Mutations in an antibody Fv directed at a staphylococcal DUF1722 protein

The binder covers a mostly helical surface of a DUF1722 domain-containing protein from Staphylococcus, where leucine and aromatic side chains lie among polar and charged ones. The binder is an antibody Fv with a heavy chain (HC) and a light chain (LC). All structures and binding effects described here come from computation, and none is measured.

Target sequence: MSKQYEIEQLWKQHKYEVLWHDQNKYKAIREKLKYSTTIEEIETLINEAINTTPSKGSIVNAYDHMWGYFKRKCSSSEKNLHNYLKEAFKKEEIDETYLLQFLKSMANYYDISYIKTSTIIQKIN

Starting design: VH: QVELVQSGAEVKKPGESLKISCKGSGYTYTRYVDGWVRQAPGKGLEWMGIIFPGASYTRYSPSFQGQVTISADKSISTAYLQWSSLKASDTAMYYCARQGLIRYSDSRVYWGQGTLVTVSS VL: DIALTQPASVSGSPGQSITISCTGTSSDVGGNVFDSWYQQHPGKAPKLMIYEVNKRPSGVSNRFSGSKSGNTASLTISGLQAEDEADYYCSSGPLMPFHKVFGGGTKLTVL

Here is the predicted structure of the unmutated complex.
């Protein structure tokens, strides 16, 4: 129970950083969590994922998943900015820092704890 | 070079409307965020709101929501700050501030020279 | 409510180092919105001194440095000079679309 809770908290905090870097590892960890596992095994998989260089596709995918927390709360103006930043990133007109800063700002404004405590958001300065 | 030129000083009476401008040159306007900043005499700086014309995005600070209108004309690289009915408490210096978002641009904020608005009966 | 709180004034003698603080209303909000420091001399538009917490624009002296720990950001001015006497404001970043805020400002006096 305490072990399972610790594993769940670890995954909850890192899942979007894993998805940002490596969608295959994200899926592998989700599959492994269906069965008995250890925190050390999950930490190893997380660290392997985070050491993988993210692709444009993995970044856009993780960004869209995190944006899902705001869809029902955001204004039309905020949705316009979301779409602009995503397209500008795909065209290489901005880097991923602008995506993360926007998500961090959204999470703080709407007080979305799941996104605020995600490691990918906490690492952005 | 990025230059921001604001419209000239204004002397107005309470109840009058006003629209002041901030025109930029030397860059692609749709990649910039414009902010309007108020500074009452002897007081500090206050963000009033921002506009990002390239994204069709406008956001007001809570204390200015409904008090002013921020707009832009992309074709002439110009942002506007507008009151429908001025109050004496609107007496202040108004600055525009512009910051680029393109990948290789500096993160510098460029400031206009300010527009002094005086509202007195 | 998001607010950035600064001391009303600080002072120092030429050649000293001084630090101006900027503290948010809570560690999970204030620290997340802080980005930049501005200098304003009387009658002049503000000038950007620090952005992205600790970066200097070109043309800004390396005597100015920025840092952040928890929900408190700091502007440090080393080798204090008479021309550093001005008002200093901390501010949120350019894409903090919901929390565009300045600190209340700090008057720096050079004795």

Numbering is sequential along each chain. Binder residues carry an HC or LC prefix, and unprefixed residues belong to the target. At the start, CDR-H2 lies against S77, E78, N80, L81 and Y84, CDR-H3 meets Y98, and CDR-L3 covers Y98, F102, S105, M106 and Y109. Each variant is compared with its parent, the best design up to that point.

All told, the HC Y57F variant is predicted to bind about as well as the parent. Either ring at this CDR-H2 position rests against S77, E78 and L81, which suggests that the tyrosine hydroxyl adds little. The mutation is not kept.

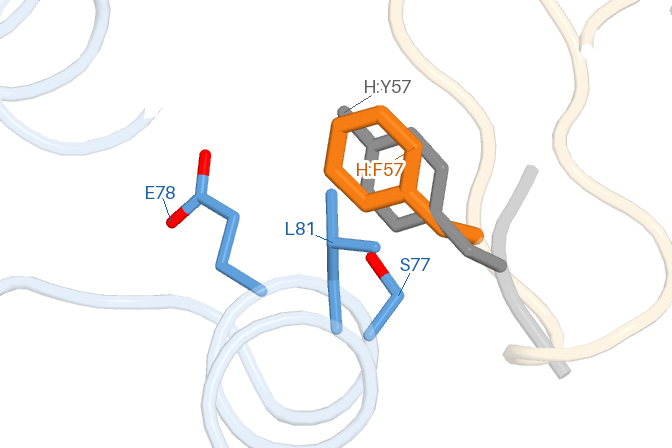
HC Y57F beside target S77, E78 and L81, with the old side chain in gray, the new one in orange and target residues in blue. Throughout, dashed lines are the polar contacts of just the one model drawn; the text follows the consensus of the predictions, so the two can differ.

On a computed assessment, LC N32Y seems to help binding. The CDR-L1 asparagine touches only K104, whereas tyrosine lies against Q101, K104 and N125 and hydrogen bonds to the S105 backbone. A broad ring with a polar tip plausibly suits this polar patch. Elsewhere, LC V33 gains contact with N125, LC P94 with S105 and LC M96 with L85. This variant becomes the parent.

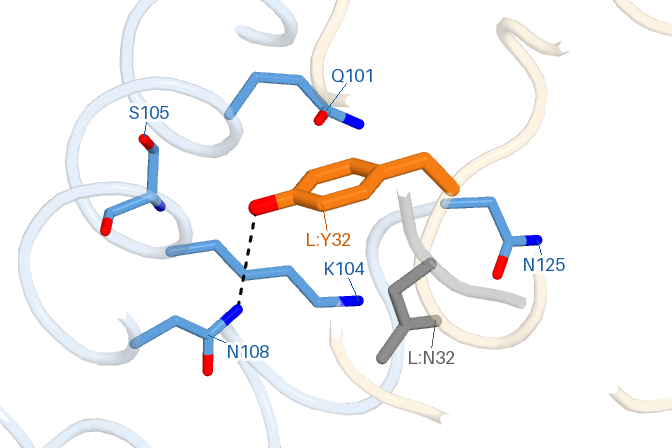
LC N32Y near target Q101, K104, S105, N108 and N125, with the old binder overlaid on the new pose.

In the modelled complex, HC R103F with LC P94L is an affinity-reducing change. In CDR-H3, phenylalanine packs against Y98 where the arginine made a backbone hydrogen bond. In CDR-L3, leucine loses the proline's contact with S105. A salt bridge from HC R59 to E78 and the LC V33 contact with N125 also disappear. Either mutation could be responsible, and both are dropped.

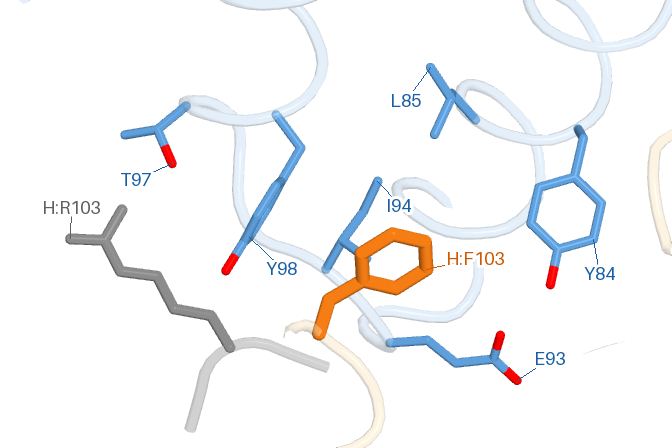
HC R103F among target Y84, L85, E93, I94, T97 and Y98.

HC R31Y with HC I102R is expected to give a better binder than the parent. HC R31, in CDR-H1, has no stable contact in this parent, and tyrosine only grazes Y84. In CDR-H3, an isoleucine that brushed Y98 gives way to an arginine that forms a salt bridge with D95 and a backbone hydrogen bond to Y98. LC P94 loses its contact with S105. Charge pairing is a plausible source of the gain, but the mutations are not tested separately. Both are carried forward.

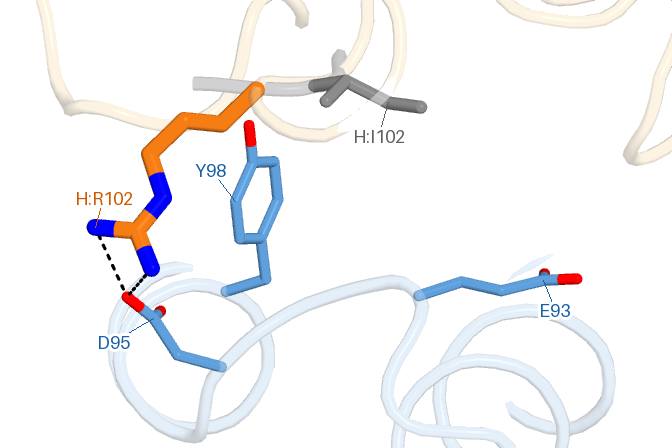
HC I102R with target E93, D95 and Y98.

Overall, the HC Q99E variant binds much like the parent in the prediction. Neither glutamine nor glutamate at this CDR-H3 position holds a contact with the target, so the added charge appears to have no partner there. The parent stands.

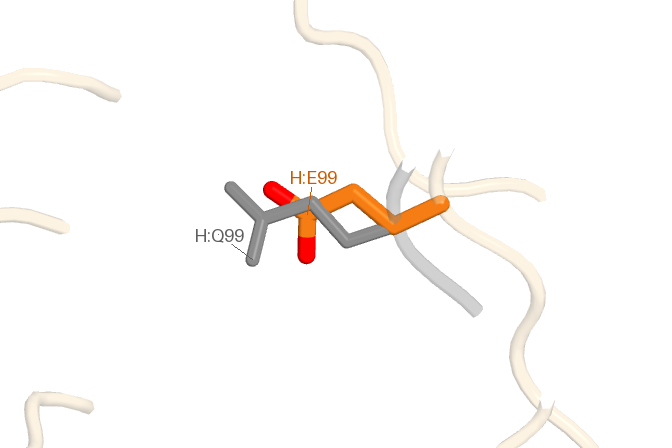
HC Q99E, with no target residue near enough to draw.

By computation, HC A55S seems to hurt binding. The CDR-H2 alanine sits against L81 and Y84, while serine keeps only Y84. HC R102 also loses its backbone hydrogen bond to Y98, although LC F98 gains contact with S105. A hydroxyl may be poorly suited to this nonpolar spot, and alanine is retained.

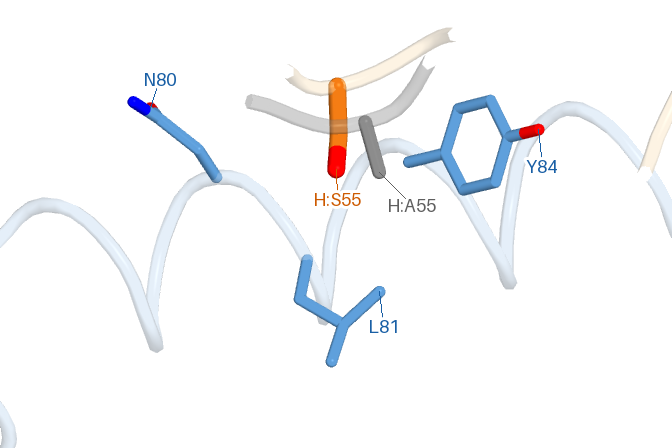
HC A55S beside target N80, L81 and Y84.

For the Fv in complex with the target, LC L95S with LC F98W is predicted to reduce affinity. Serine gives up the leucine's packing against Y98 and Q101. Tryptophan, also in CDR-L3, meets F102 and S105, whereas the phenylalanine met L81. The lost leucine packing may be the cost, though this pair cannot establish that. Neither mutation is kept.

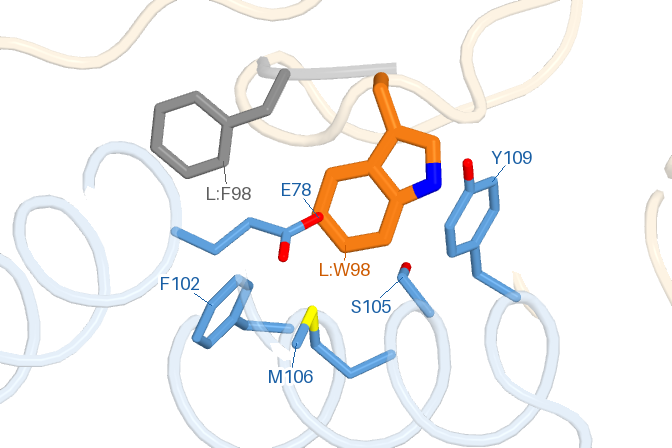
LC F98W near target E78, F102, S105, M106 and Y109, with the old binder overlaid on the new pose.

LC L95G alone is expected to make a poorer binder than the parent. Glycine loses Y98 and scarcely reaches Q101, and a new contact between LC F98 and F102 does not compensate. Together with the serine variant, this suggests that the position needs nonpolar bulk. Leucine stays.

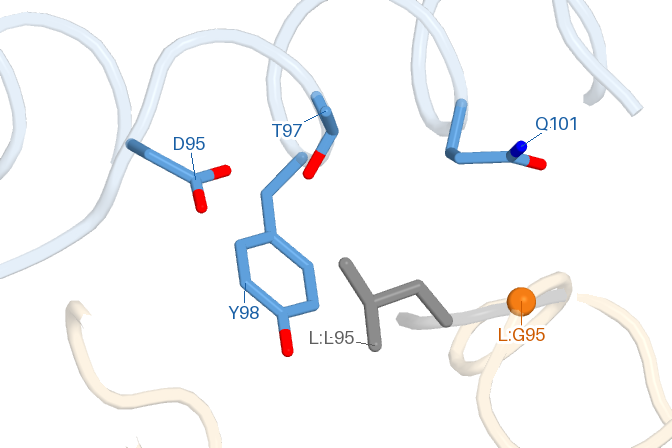
LC L95G with target D95, T97, Y98 and Q101.

On balance, the HC Y31F variant is predicted to bind more weakly. Tyrosine only skims Y84, whereas phenylalanine packs against Y84, A88 and E93. HC R103 and LC F98 also gain contacts, while HC R102 loses its backbone hydrogen bond to Y98. That loss may matter, but the contacts do not clearly explain the result. Tyrosine is retained.

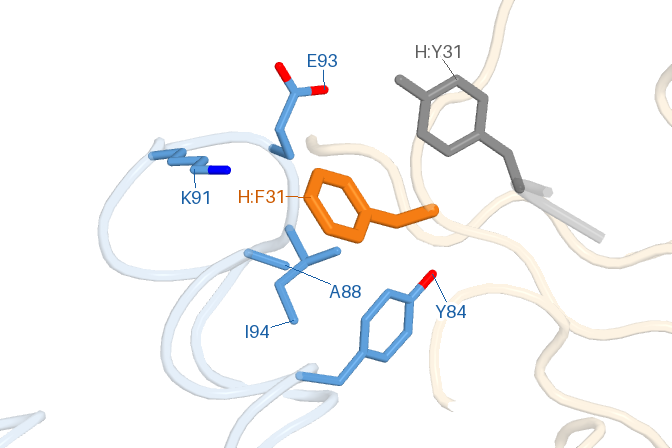
HC Y31F among target Y84, A88, K91, E93 and I94.

As modelled, LC V33D seems to help binding. The CDR-L1 valine makes only glancing contact with Q101 and N125. Aspartate settles against N125, and their backbones form a hydrogen bond. The LC G30 backbone also bonds to N125, LC M96 forms a main-chain hydrogen bond with F102, and LC P94 regains S105. Since no salt bridge appears, the benefit may come from closer seating of the light-chain loops. This variant becomes the parent.

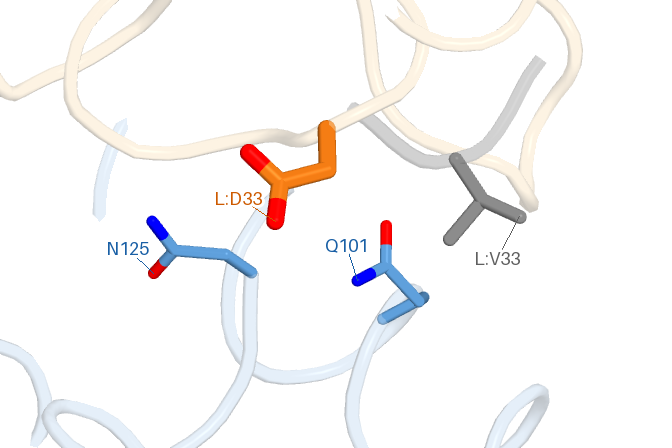
LC V33D beside target Q101 and N125.

In the predicted complex, HC Y57H with LC G31L is a strongly affinity-reducing change. Histidine keeps the tyrosine's packing partners and adds hydrogen bonds to S77. In CDR-L1, leucine keeps the glycine's backbone bond to K104 and adds packing against K104 and N108. HC Y31 gains contacts too. However, HC S56 loses its packing and backbone bond to N80, and HC T58 loses its backbone bond to S77. Disturbed CDR-H2 anchoring may outweigh the gains, but neither mutation can be singled out. Both are dropped.

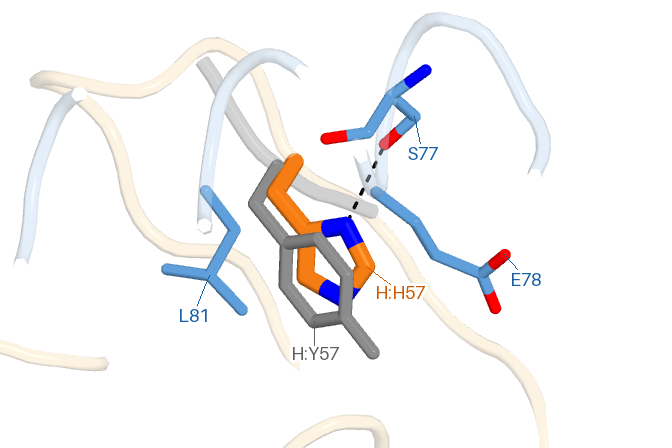
HC Y57H with target S77, E78 and L81.

HC T58H is expected to leave binding on par with the parent. Both residues bond to S77 through the CDR-H2 backbone, which probably makes the side chain unimportant. LC Y32 gains a hydrogen bond to the S105 backbone, while LC G30 loses its bond to N125. The parent is unchanged.

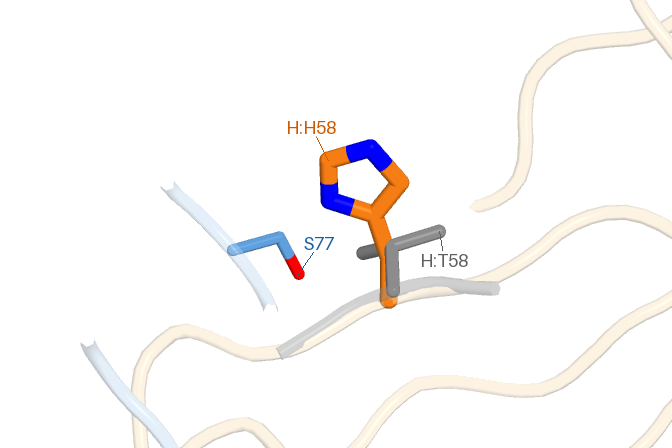
HC T58H beside target S77.

Taken together, HC A55Y and LC P94H are predicted to weaken binding greatly. In the parent, the alanine fits against L81 and Y84 and the proline against S105. The variant cannot be placed reliably on the target, so its contacts are unknown. Crowding by either larger side chain is one possible cause, and neither is kept.

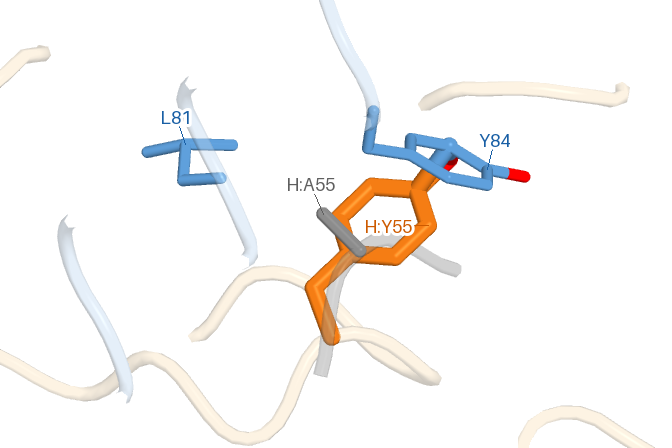
HC A55Y with target L81 and Y84.

The reversion LC Y32N seems to hurt predicted binding. In this parent, tyrosine lies against Q101 and K104 and hydrogen bonds to N108, whereas asparagine only brushes N125. Also lost are the HC R102 salt bridge with D95 and the packing of HC L101 against I94 and of LC D33 against N125. The tyrosine may therefore steady the wider interface, and it is retained.

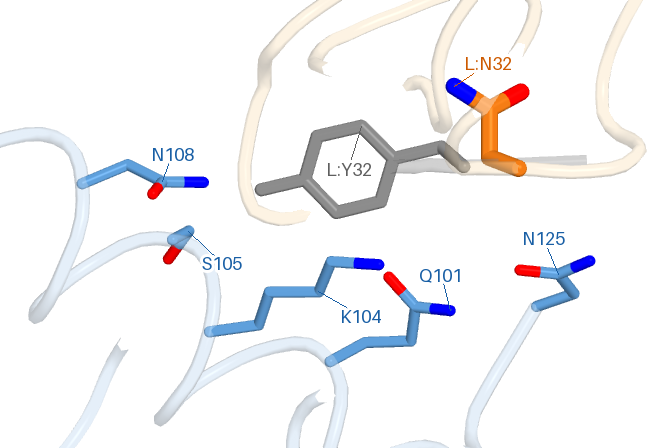
LC Y32N near target Q101, K104, S105, N108 and N125.

The best design carries HC R31Y, HC I102R, LC N32Y and LC V33D. It is predicted to bind far better than the starting design, and its interface is modelled with confidence.

Final design: VH: QVELVQSGAEVKKPGESLKISCKGSGYTYTYYVDGWVRQAPGKGLEWMGIIFPGASYTRYSPSFQGQVTISADKSISTAYLQWSSLKASDTAMYYCARQGLRRYSDSRVYWGQGTLVTVSS VL: DIALTQPASVSGSPGQSITISCTGTSSDVGGYDFDSWYQQHPGKAPKLMIYEVNKRPSGVSNRFSGSKSGNTASLTISGLQAEDEADYYCSSGPLMPFHKVFGGGTKLTVL

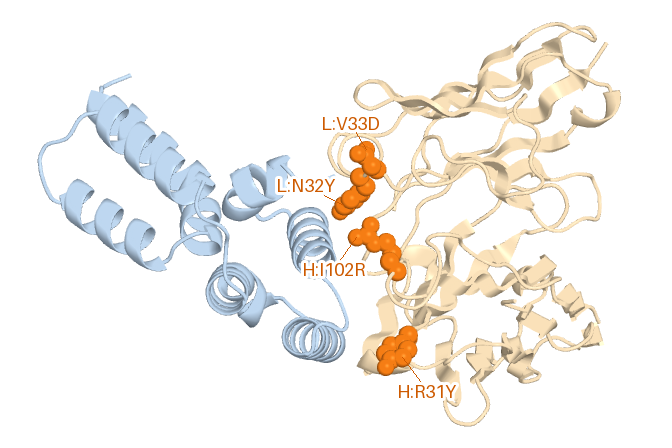
The whole final complex, with the target in pale blue, the binder in pale orange and side chains that differ from the start as orange spheres.

Against this target, the predictions favor tyrosine at LC 32 beside Q101 and K104, aspartate at LC 33 beside N125, and a bulky nonpolar residue such as leucine at LC 95 against Y98 and Q101. They also favor arginine at HC 102, opposite D95, in combination with tyrosine at HC 31. CDR-H2 does best with a small nonpolar residue at HC 55 against L81 and Y84, tyrosine or phenylalanine at HC 57, and intact backbone bonds to S77 and N80. The predictions argue against shrinking LC 32 or LC 95, placing serine at HC 55, or removing the hydroxyl at HC 31. Larger residues at HC 55, LC 31 and LC 94 also look unfavorable, although each appears only alongside a second mutation. Extra contacts do not reliably improve predicted binding, especially when existing backbone hydrogen bonds are lost.